The target is the DNA mismatch repair protein MutS from Acidobacteriota, possibly a single domain of it.

Target sequence: MTASEDDDFDPNDPFPDPVEIEITDVFDLHTIPPRQVKAVVEEYLLEARARGFTSVRIIHGKGIGVQRDLVRSILARTSWVLSWTDAPPDAGGLGATIVHLDNTMD

Starting nanobody, numbered sequentially along the chain: QVQLVETGGGLVQTGGSLRLSCKASGRTSSIANVGWFRQAPGKERDFVAKILWVASFITYADSVKGRFTISRDNASNMVYLLMNNLKPEDTAVYYCAARERESLYGPSAKSYDYWGQGTQVTVSS

In silico complex, binder last:
């Protein structure tokens, strides 16, 4: 690799300014830089649970399934995730995952 | 494995400003996020703000939006809370807390793994 991320300054780097993200029951990953997706999905799920959502839709796109697989690997590890499914066609189909959360606060 | 130390608290007049600092040391690579919390006498501890350790994702409590700013210095493992336009109801002990990435998957929705000792902020009228 002839250039490393450590040596390159990019004023559009996803870290230059922190961003507050609205937490609703729908979360679209296409605006998230790919290298931040894992950390952001982990935190989104936590925030969604804390706000009392029992079902959320994560829009990860169709592609070759890289983001979908990443999202589902997080879900599989998360003890308070009850289940997930493909979204229905009118809600994103294979490009989105519906997630059911245990929002009990004990 | 992680130690947190808050500094910057003190006495300030209504409308004033303070900047709190939180220095993280130890196994900081395992941190998912750092949050600020506050506890007034006789009240439960309340969330104030949170910043992810490796991403530009921030959350604020509604009561502080537009007045408080959380930030992070990647080089020094510092997290800051800039508090502007302070009000008497902001009077509290402020704590920084860190959550490990692995604890995000566990059963607790709101637990934090490491806590500082706290720093007093007093806003006089």
């Amino acid at each position: 690799m002839t250039a490393s991320e450590d040596d390159d300054f990019d004023p559009n780097d996803p870290f230059p300014d922190p961003v507050e993200i609205e937490i609703t029951d729908v979360f679209d990953l296409h605006t998230i830089p790919p290298r931040q997706v894992k950390a952001v999905v982990e935190e989104y799920l936590l925030e969604a649970r804390a706000r009392g959502f029992t079902s959320v839709r994560i829009i990860h796109g169709k592609g070759i399934g890289v983001q979908r697989d990443l999202v589902r690997s997080i879900l599989a590890r998360t003890s308070w995730v009850l289940s997930w499914t493909d979204a229905p066609p009118d809600a994103g189909g294979l490009g989105a995952t519906i997630v059911h959360l245990d929002n009990t606060m004990d | 494995q992680v130690q947190l130390v808050e500094t910057g608290g003190g006495l300030v007049q209504t409308g004033g400003s303070l900047r709190l600092s939180c220095k993280a040391s130890g196994r900081t690579s395992s941190i998912a996020n750092v949050g600020w919390f506050r506890q007034a006498p006789g009240k439960e501890r309340d969330f104030v703000a949170k910043i992810l350790w490796v991403a530009s994702f921030i959350t604020y409590a509604d009561s502080v939006k537009g007045r408080f700013t959380i930030s992070r210095d990647n080089a020094s493992n510092m997290v800051y809370l800039l508090m502007n336009n302070l009000k008497p109801e902001d009077t509290a002990v402020y704590y920084c807390a860190a959550r490990e990435r692995e604890s995000l998957y566990g059963p607790s929705a709101k637990s934090y793994d490491y806590w500082g000792q706290g720093t007093q902020v007093t806003v006089s009228s």

The structures and binding outcomes here are all computed predictions, with no affinity measurements behind them.

## Variant 1: L104F

In the binder's CDR3, L104 rests against target E42. Replacing it with phenylalanine lowers predicted affinity. The ring reaches further, to target L45, L46, I74, T78 and W80, but backbone hydrogen bonds to target S79 and R49 disappear. The extra bulk probably displaces the neighboring loop.

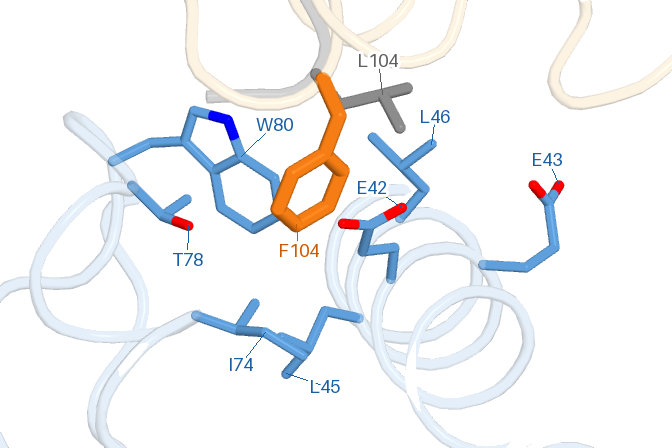
L104F with target E42, L46 and W80 nearby; in close-ups, old side chains are gray, new ones orange and target residues blue. The close-ups each come from a single predicted structure, whose polar contacts are dashed; only those that persist from model to model count as bonds in the text.

## Variant 2: I58Y/Y105W

CDR2's I58 touches target P18 and pairs backbones with V19. CDR3's Y105 hydrogen-bonds to target E42, lies against I74, R77 and T78, and pairs backbones with S79. Predicted affinity is far lower. Y58 trades its backbone pairing for a bond to target E20, while W105 retains only contact with E42 and T78. Either replacement could be responsible.

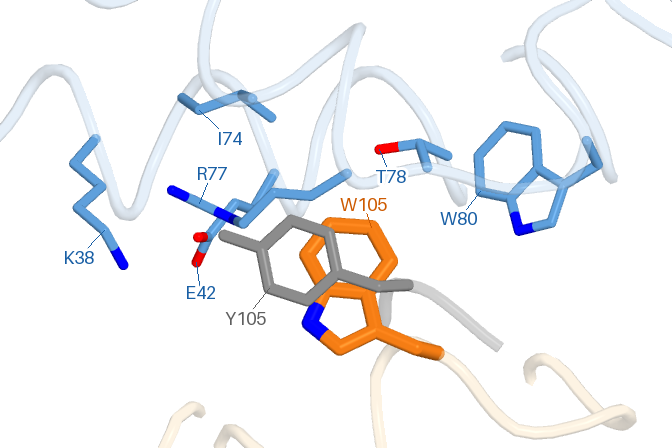
Y105W beside target E42, I74, R77 and T78.

## Variant 3: Y105R

This time Y105, with its links to target E42 and S79, changes alone. Predicted affinity drops. Arginine only grazes target W80, and the binder's salt bridges to E42 and R77 vanish. A flexible, charged chain seems a poor substitute for tyrosine's ring and hydroxyl.

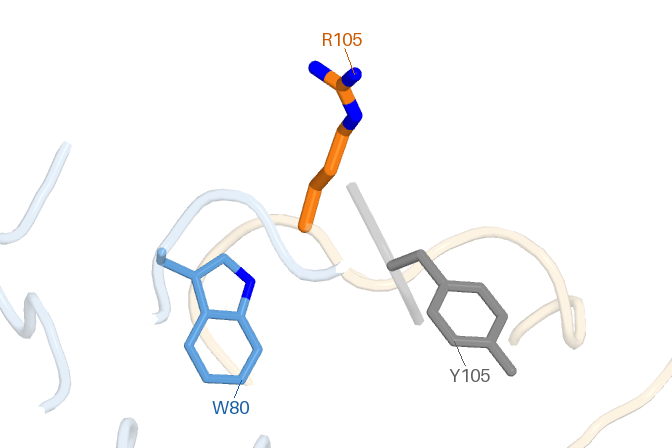
Y105R near target W80, with the old binder laid onto the new pose.

## Variant 4: L52A/L104S

Two leucines shrink: CDR2's L52, which contacts target A39, V40 and E43, and L104, next to target E42. Predicted affinity falls sharply, and no reliable binding arrangement emerges. Losing nonpolar surface in both loops is a plausible cause.

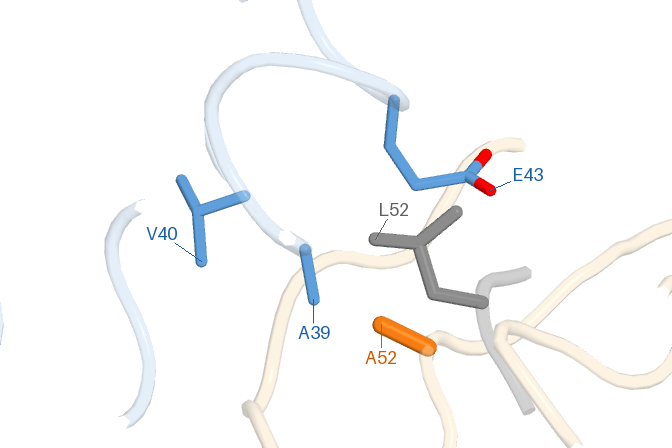
L52A with target A39, V40 and E43.

## Variant 5: F57W/T59Y

In CDR2, F57 sits against target I21, I23 and V40, while T59 just brushes E47 and R51. Predicted affinity is essentially unchanged, so the starting design remains the running best. W57 adds target F27, E43 and Y44, and Y59 meets I23 and E47. There appears to be room for larger rings, though the added contact brings no clear benefit.

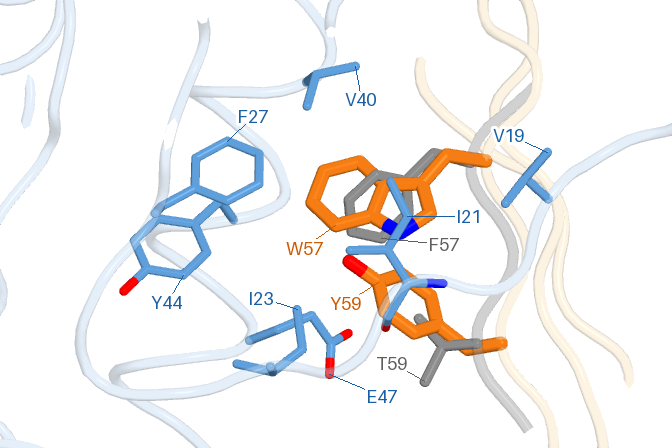
F57W/T59Y among target I21, I23, F27, Y44 and E47.

## Variant 6: P107S

CDR3's P107 makes a backbone hydrogen bond to target R49. With serine, predicted affinity is lower. S107 finds no lasting partner, and the loop loses its salt bridges to target E42 and R77. Proline's rigidity may help hold CDR3 in shape.

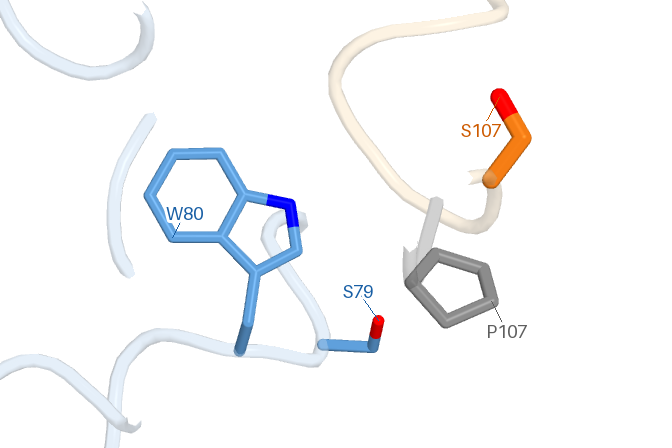
P107S near target S79 and W80.

## Variant 7: V54I/R101T

CDR2's V54 skims target F15, Q36 and A39, and CDR3's R101 forms a salt bridge with target E42. Together the replacements reduce predicted affinity. I54 settles against A39, but T101 has no stable contact. The missing charge pair may matter, although its effect is not isolated.

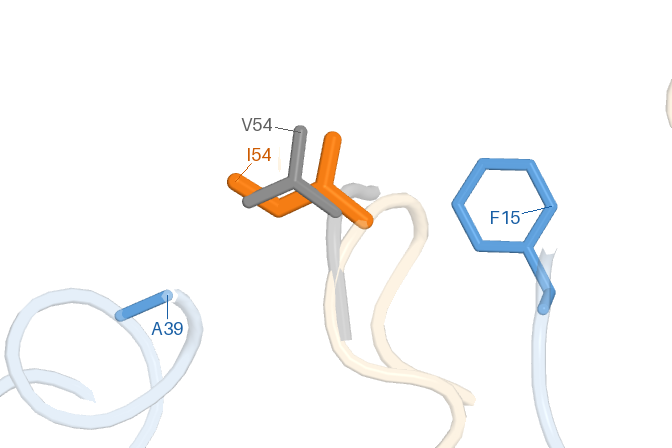
V54I beside target F15 and A39.

## Variant 8: P107Q

Glutamine now replaces the proline whose backbone bonds to target R49. The result is much lower predicted affinity. Q107 hardly reaches target S79 and W80, and the same salt bridges break as with serine, reinforcing the idea that proline organizes the loop.

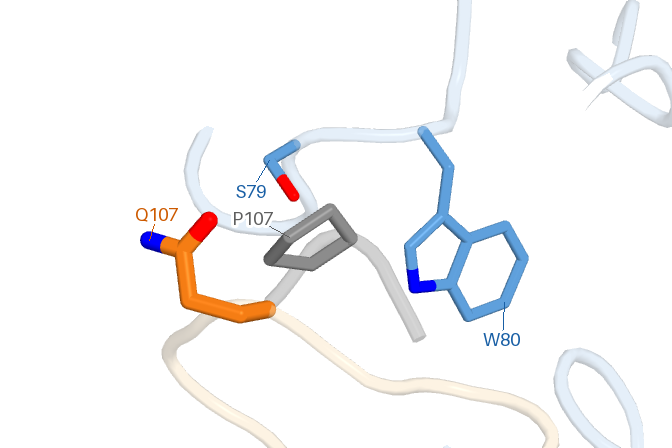
P107Q alongside target S79 and W80.

## Variant 9: N33H/F57E

CDR1's N33 hydrogen-bonds to target E43, and F57 covers target I21, I23 and V40. Predicted affinity plunges, and the binder cannot be placed with confidence. A carboxylate would be ill suited to that greasy patch bordered by glutamates, but histidine may contribute too.

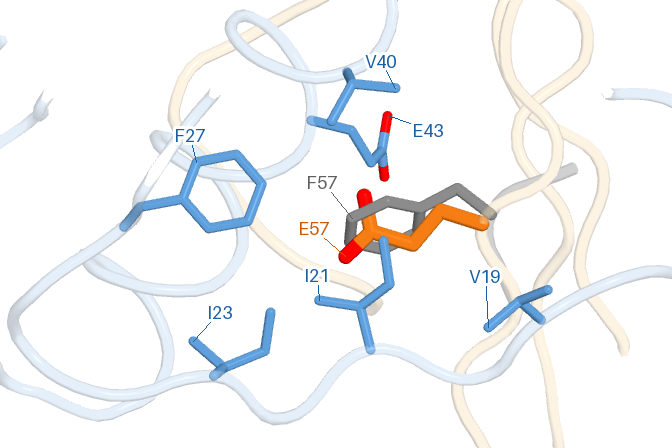
F57E near target I21, I23 and V40, with the variant laid onto the earlier design's pose.

## Variant 10: A55L/Y105N

CDR2's A55 touches target Q36, while Y105 spans target E42, I74, R77, T78 and S79. This pair gives far lower predicted affinity and no dependable complex. Asparagine probably cannot cover the tyrosine's site, and leucine may crowd position 55.

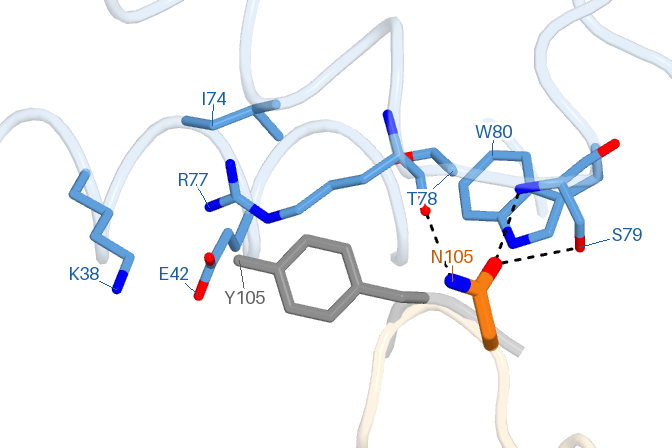
Y105N with target E42, I74, R77 and S79.

## Variant 11: L52W/S108G

L52 lies on target A39, V40 and E43, whereas CDR3's S108 makes only glancing contact with L46 and R49. Predicted affinity is higher, and this becomes the running best, with both replacements carried forward.

The binder shifts. W52 spreads across target I21, I23, V40, E43 and Y44 and hydrogen-bonds to E47, taking over some of binder F57's contacts. Tryptophan's broad ring and NH donor plausibly suit this mix of nonpolar and acidic residues. G108 has no persistent contact, but could help by changing the loop's flexibility.

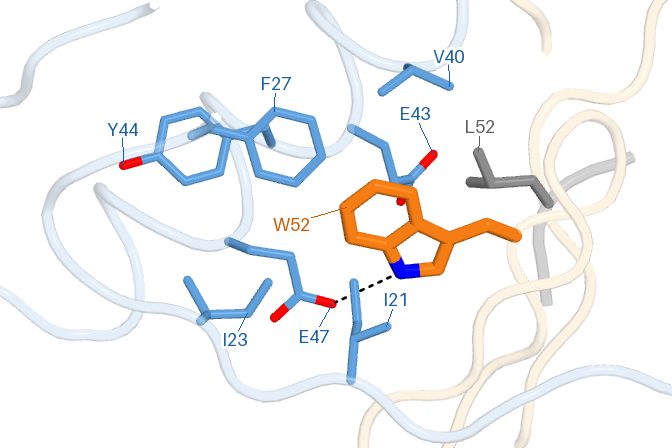
L52W among target I21, I23, V40, E43, Y44 and E47.

## Variant 12: W52I/G106R

The new W52 stretches from target I21 to E47, and CDR3's G106 lightly touches target L46, R49 and W80. Against the running best, predicted affinity is much lower, with no trustworthy placement. Isoleucine lacks tryptophan's reach and donor, while arginine might strain the loop or repel R49.

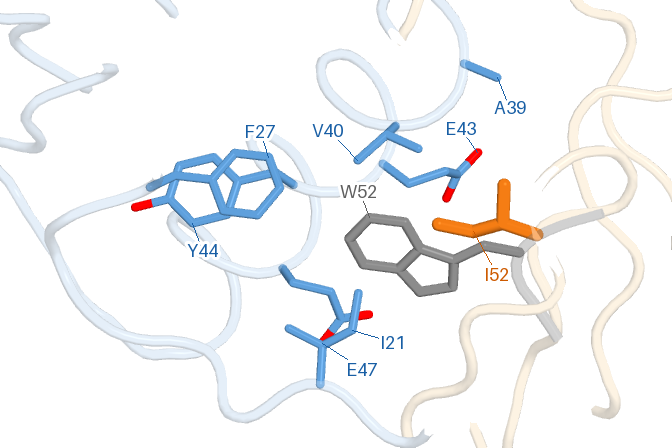
W52I with target I21, V40, E43, Y44 and E47.

## Variant 13: A55Y

A55 now sits at the edge of target Q36 and V40. Tyrosine here brings a steep fall in predicted affinity. It contacts V40, but the binder moves, separating N33 from target E43 and W52 from target I21. The ring may be too bulky for this spot.

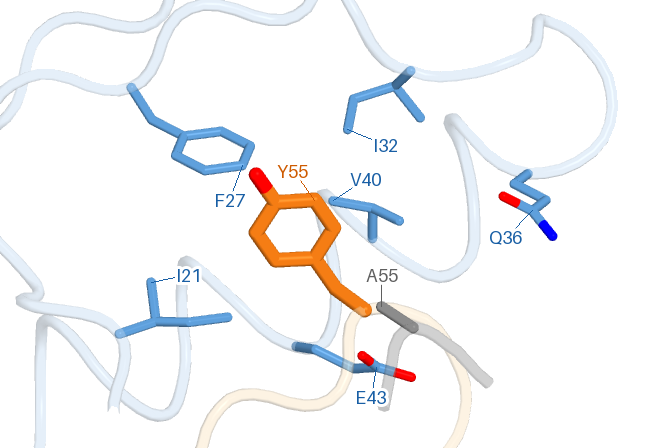
A55Y near target I21, Q36, V40 and E43.

## Variant 14: R101L

In the running best, R101 only brushes target E42. Predicted affinity goes down with leucine. L101 is similarly peripheral, and the binder repositions, gaining Y105's hydrogen bond to target E42 but losing R99's salt bridge to target E43. Positive charge may help near this acidic helix even without close contact.

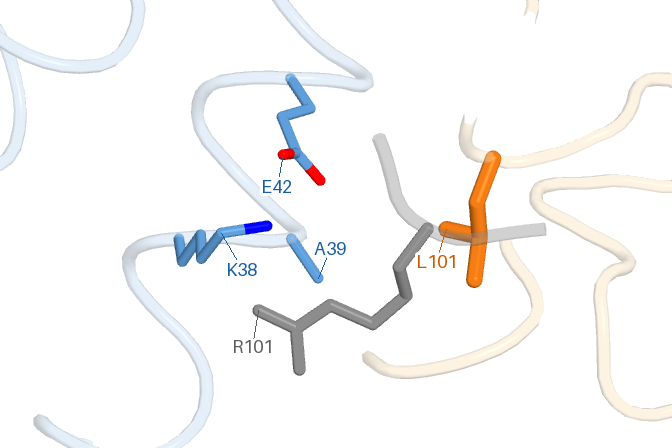
R101L beside target K38, A39 and E42.

## Variant 15: V54Y

V54 now nestles against target Q36 and A39, its backbone hydrogen-bonded to Q36. The replacement leaves predicted affinity far lower. Y54 merely skims those residues, and binder W52 loses its hydrogen bond to target E47. A compact side chain probably lets CDR2 sit closer.

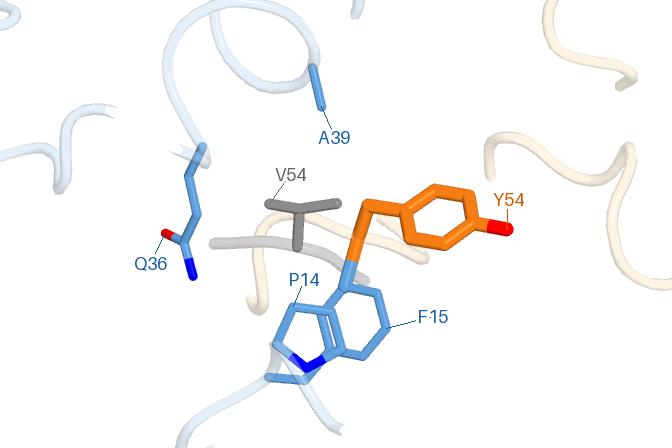
V54Y with target F15, Q36 and A39.

## Variant 16: N33G/W52L

N33 hydrogen-bonds to target E43, and W52 to target E47 while covering the adjacent nonpolar patch. Predicted affinity drops steeply, and the complex is too uncertain to interpret. Leucine supported a defined interface in the starting design, so the combination may matter: both hydrogen-bonding side chains go at once.

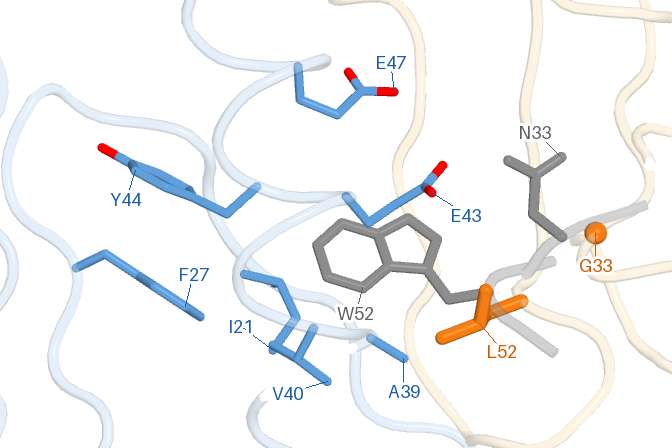
N33G/W52L near target V40, E43, Y44 and E47.

## Variant 17: K50H

CDR2's K50 forms salt bridges with target E43 and E47. Histidine yields higher predicted affinity and a new running best.

H50 hydrogen-bonds to E47, and the binder shifts again. W52 leaves target I21 and gains L46, N33 lets go of target E43, and the backbones of V54 and A55 bond to E43 instead. The shorter side chain may let CDR2 settle differently on the helix, outweighing lysine's lost salt bridges.

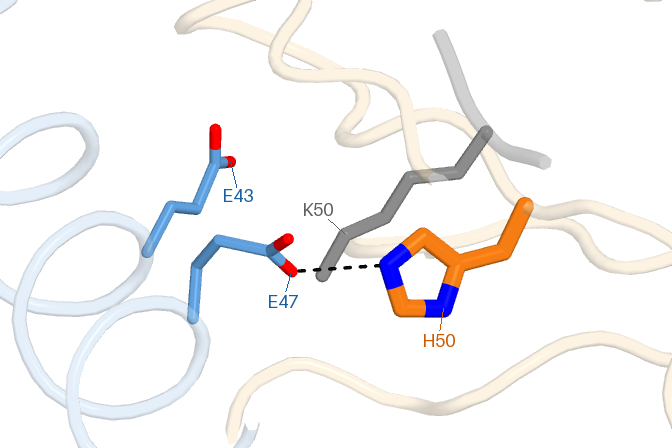
K50H with target E43 and E47.

## What the target wants

The best design overall carries K50H/L52W/S108G. Its predicted affinity is far higher than the starting nanobody's, and its interface is modelled with confidence.

Final sequence: QVQLVETGGGLVQTGGSLRLSCKASGRTSSIANVGWFRQAPGKERDFVAHIWWVASFITYADSVKGRFTISRDNASNMVYLLMNNLKPEDTAVYYCAARERESLYGPGAKSYDYWGQGTQVTVSS

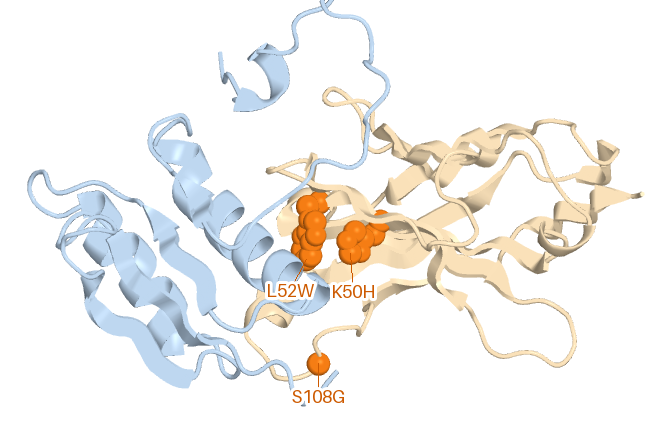
The final complex, with the target pale blue, the binder pale orange and side chains that differ from the start as orange spheres.

The predictions favor a binder that grips the target helix bearing E42, E43 and E47 with both CDR2 and CDR3. In CDR2, that means histidine at 50 and tryptophan at 52 (introduced alongside G108), both hydrogen-bonding to target E47. Small residues at 54 and 55 appear to keep the backbone near target E43, and an aromatic at 57 covers target I23, F27 and Y44.

In CDR3, they favor arginine at 101, which ends up bridging target E42 and E43, and leucine at 104 against E42 and L46. Tyrosine at 105 links target E42 with the region from I74 to S79, and proline at 107 probably shapes the loop.

They disfavor tyrosine at 54 or 55, phenylalanine at 104, and the replacements tried at 101, 105 and 107. Smaller residues at 52 and an acid at 57 also look risky, though they appear only in paired replacements. Extra contact from one side chain tends not to raise predicted affinity when it costs the surrounding loop its hydrogen bonds.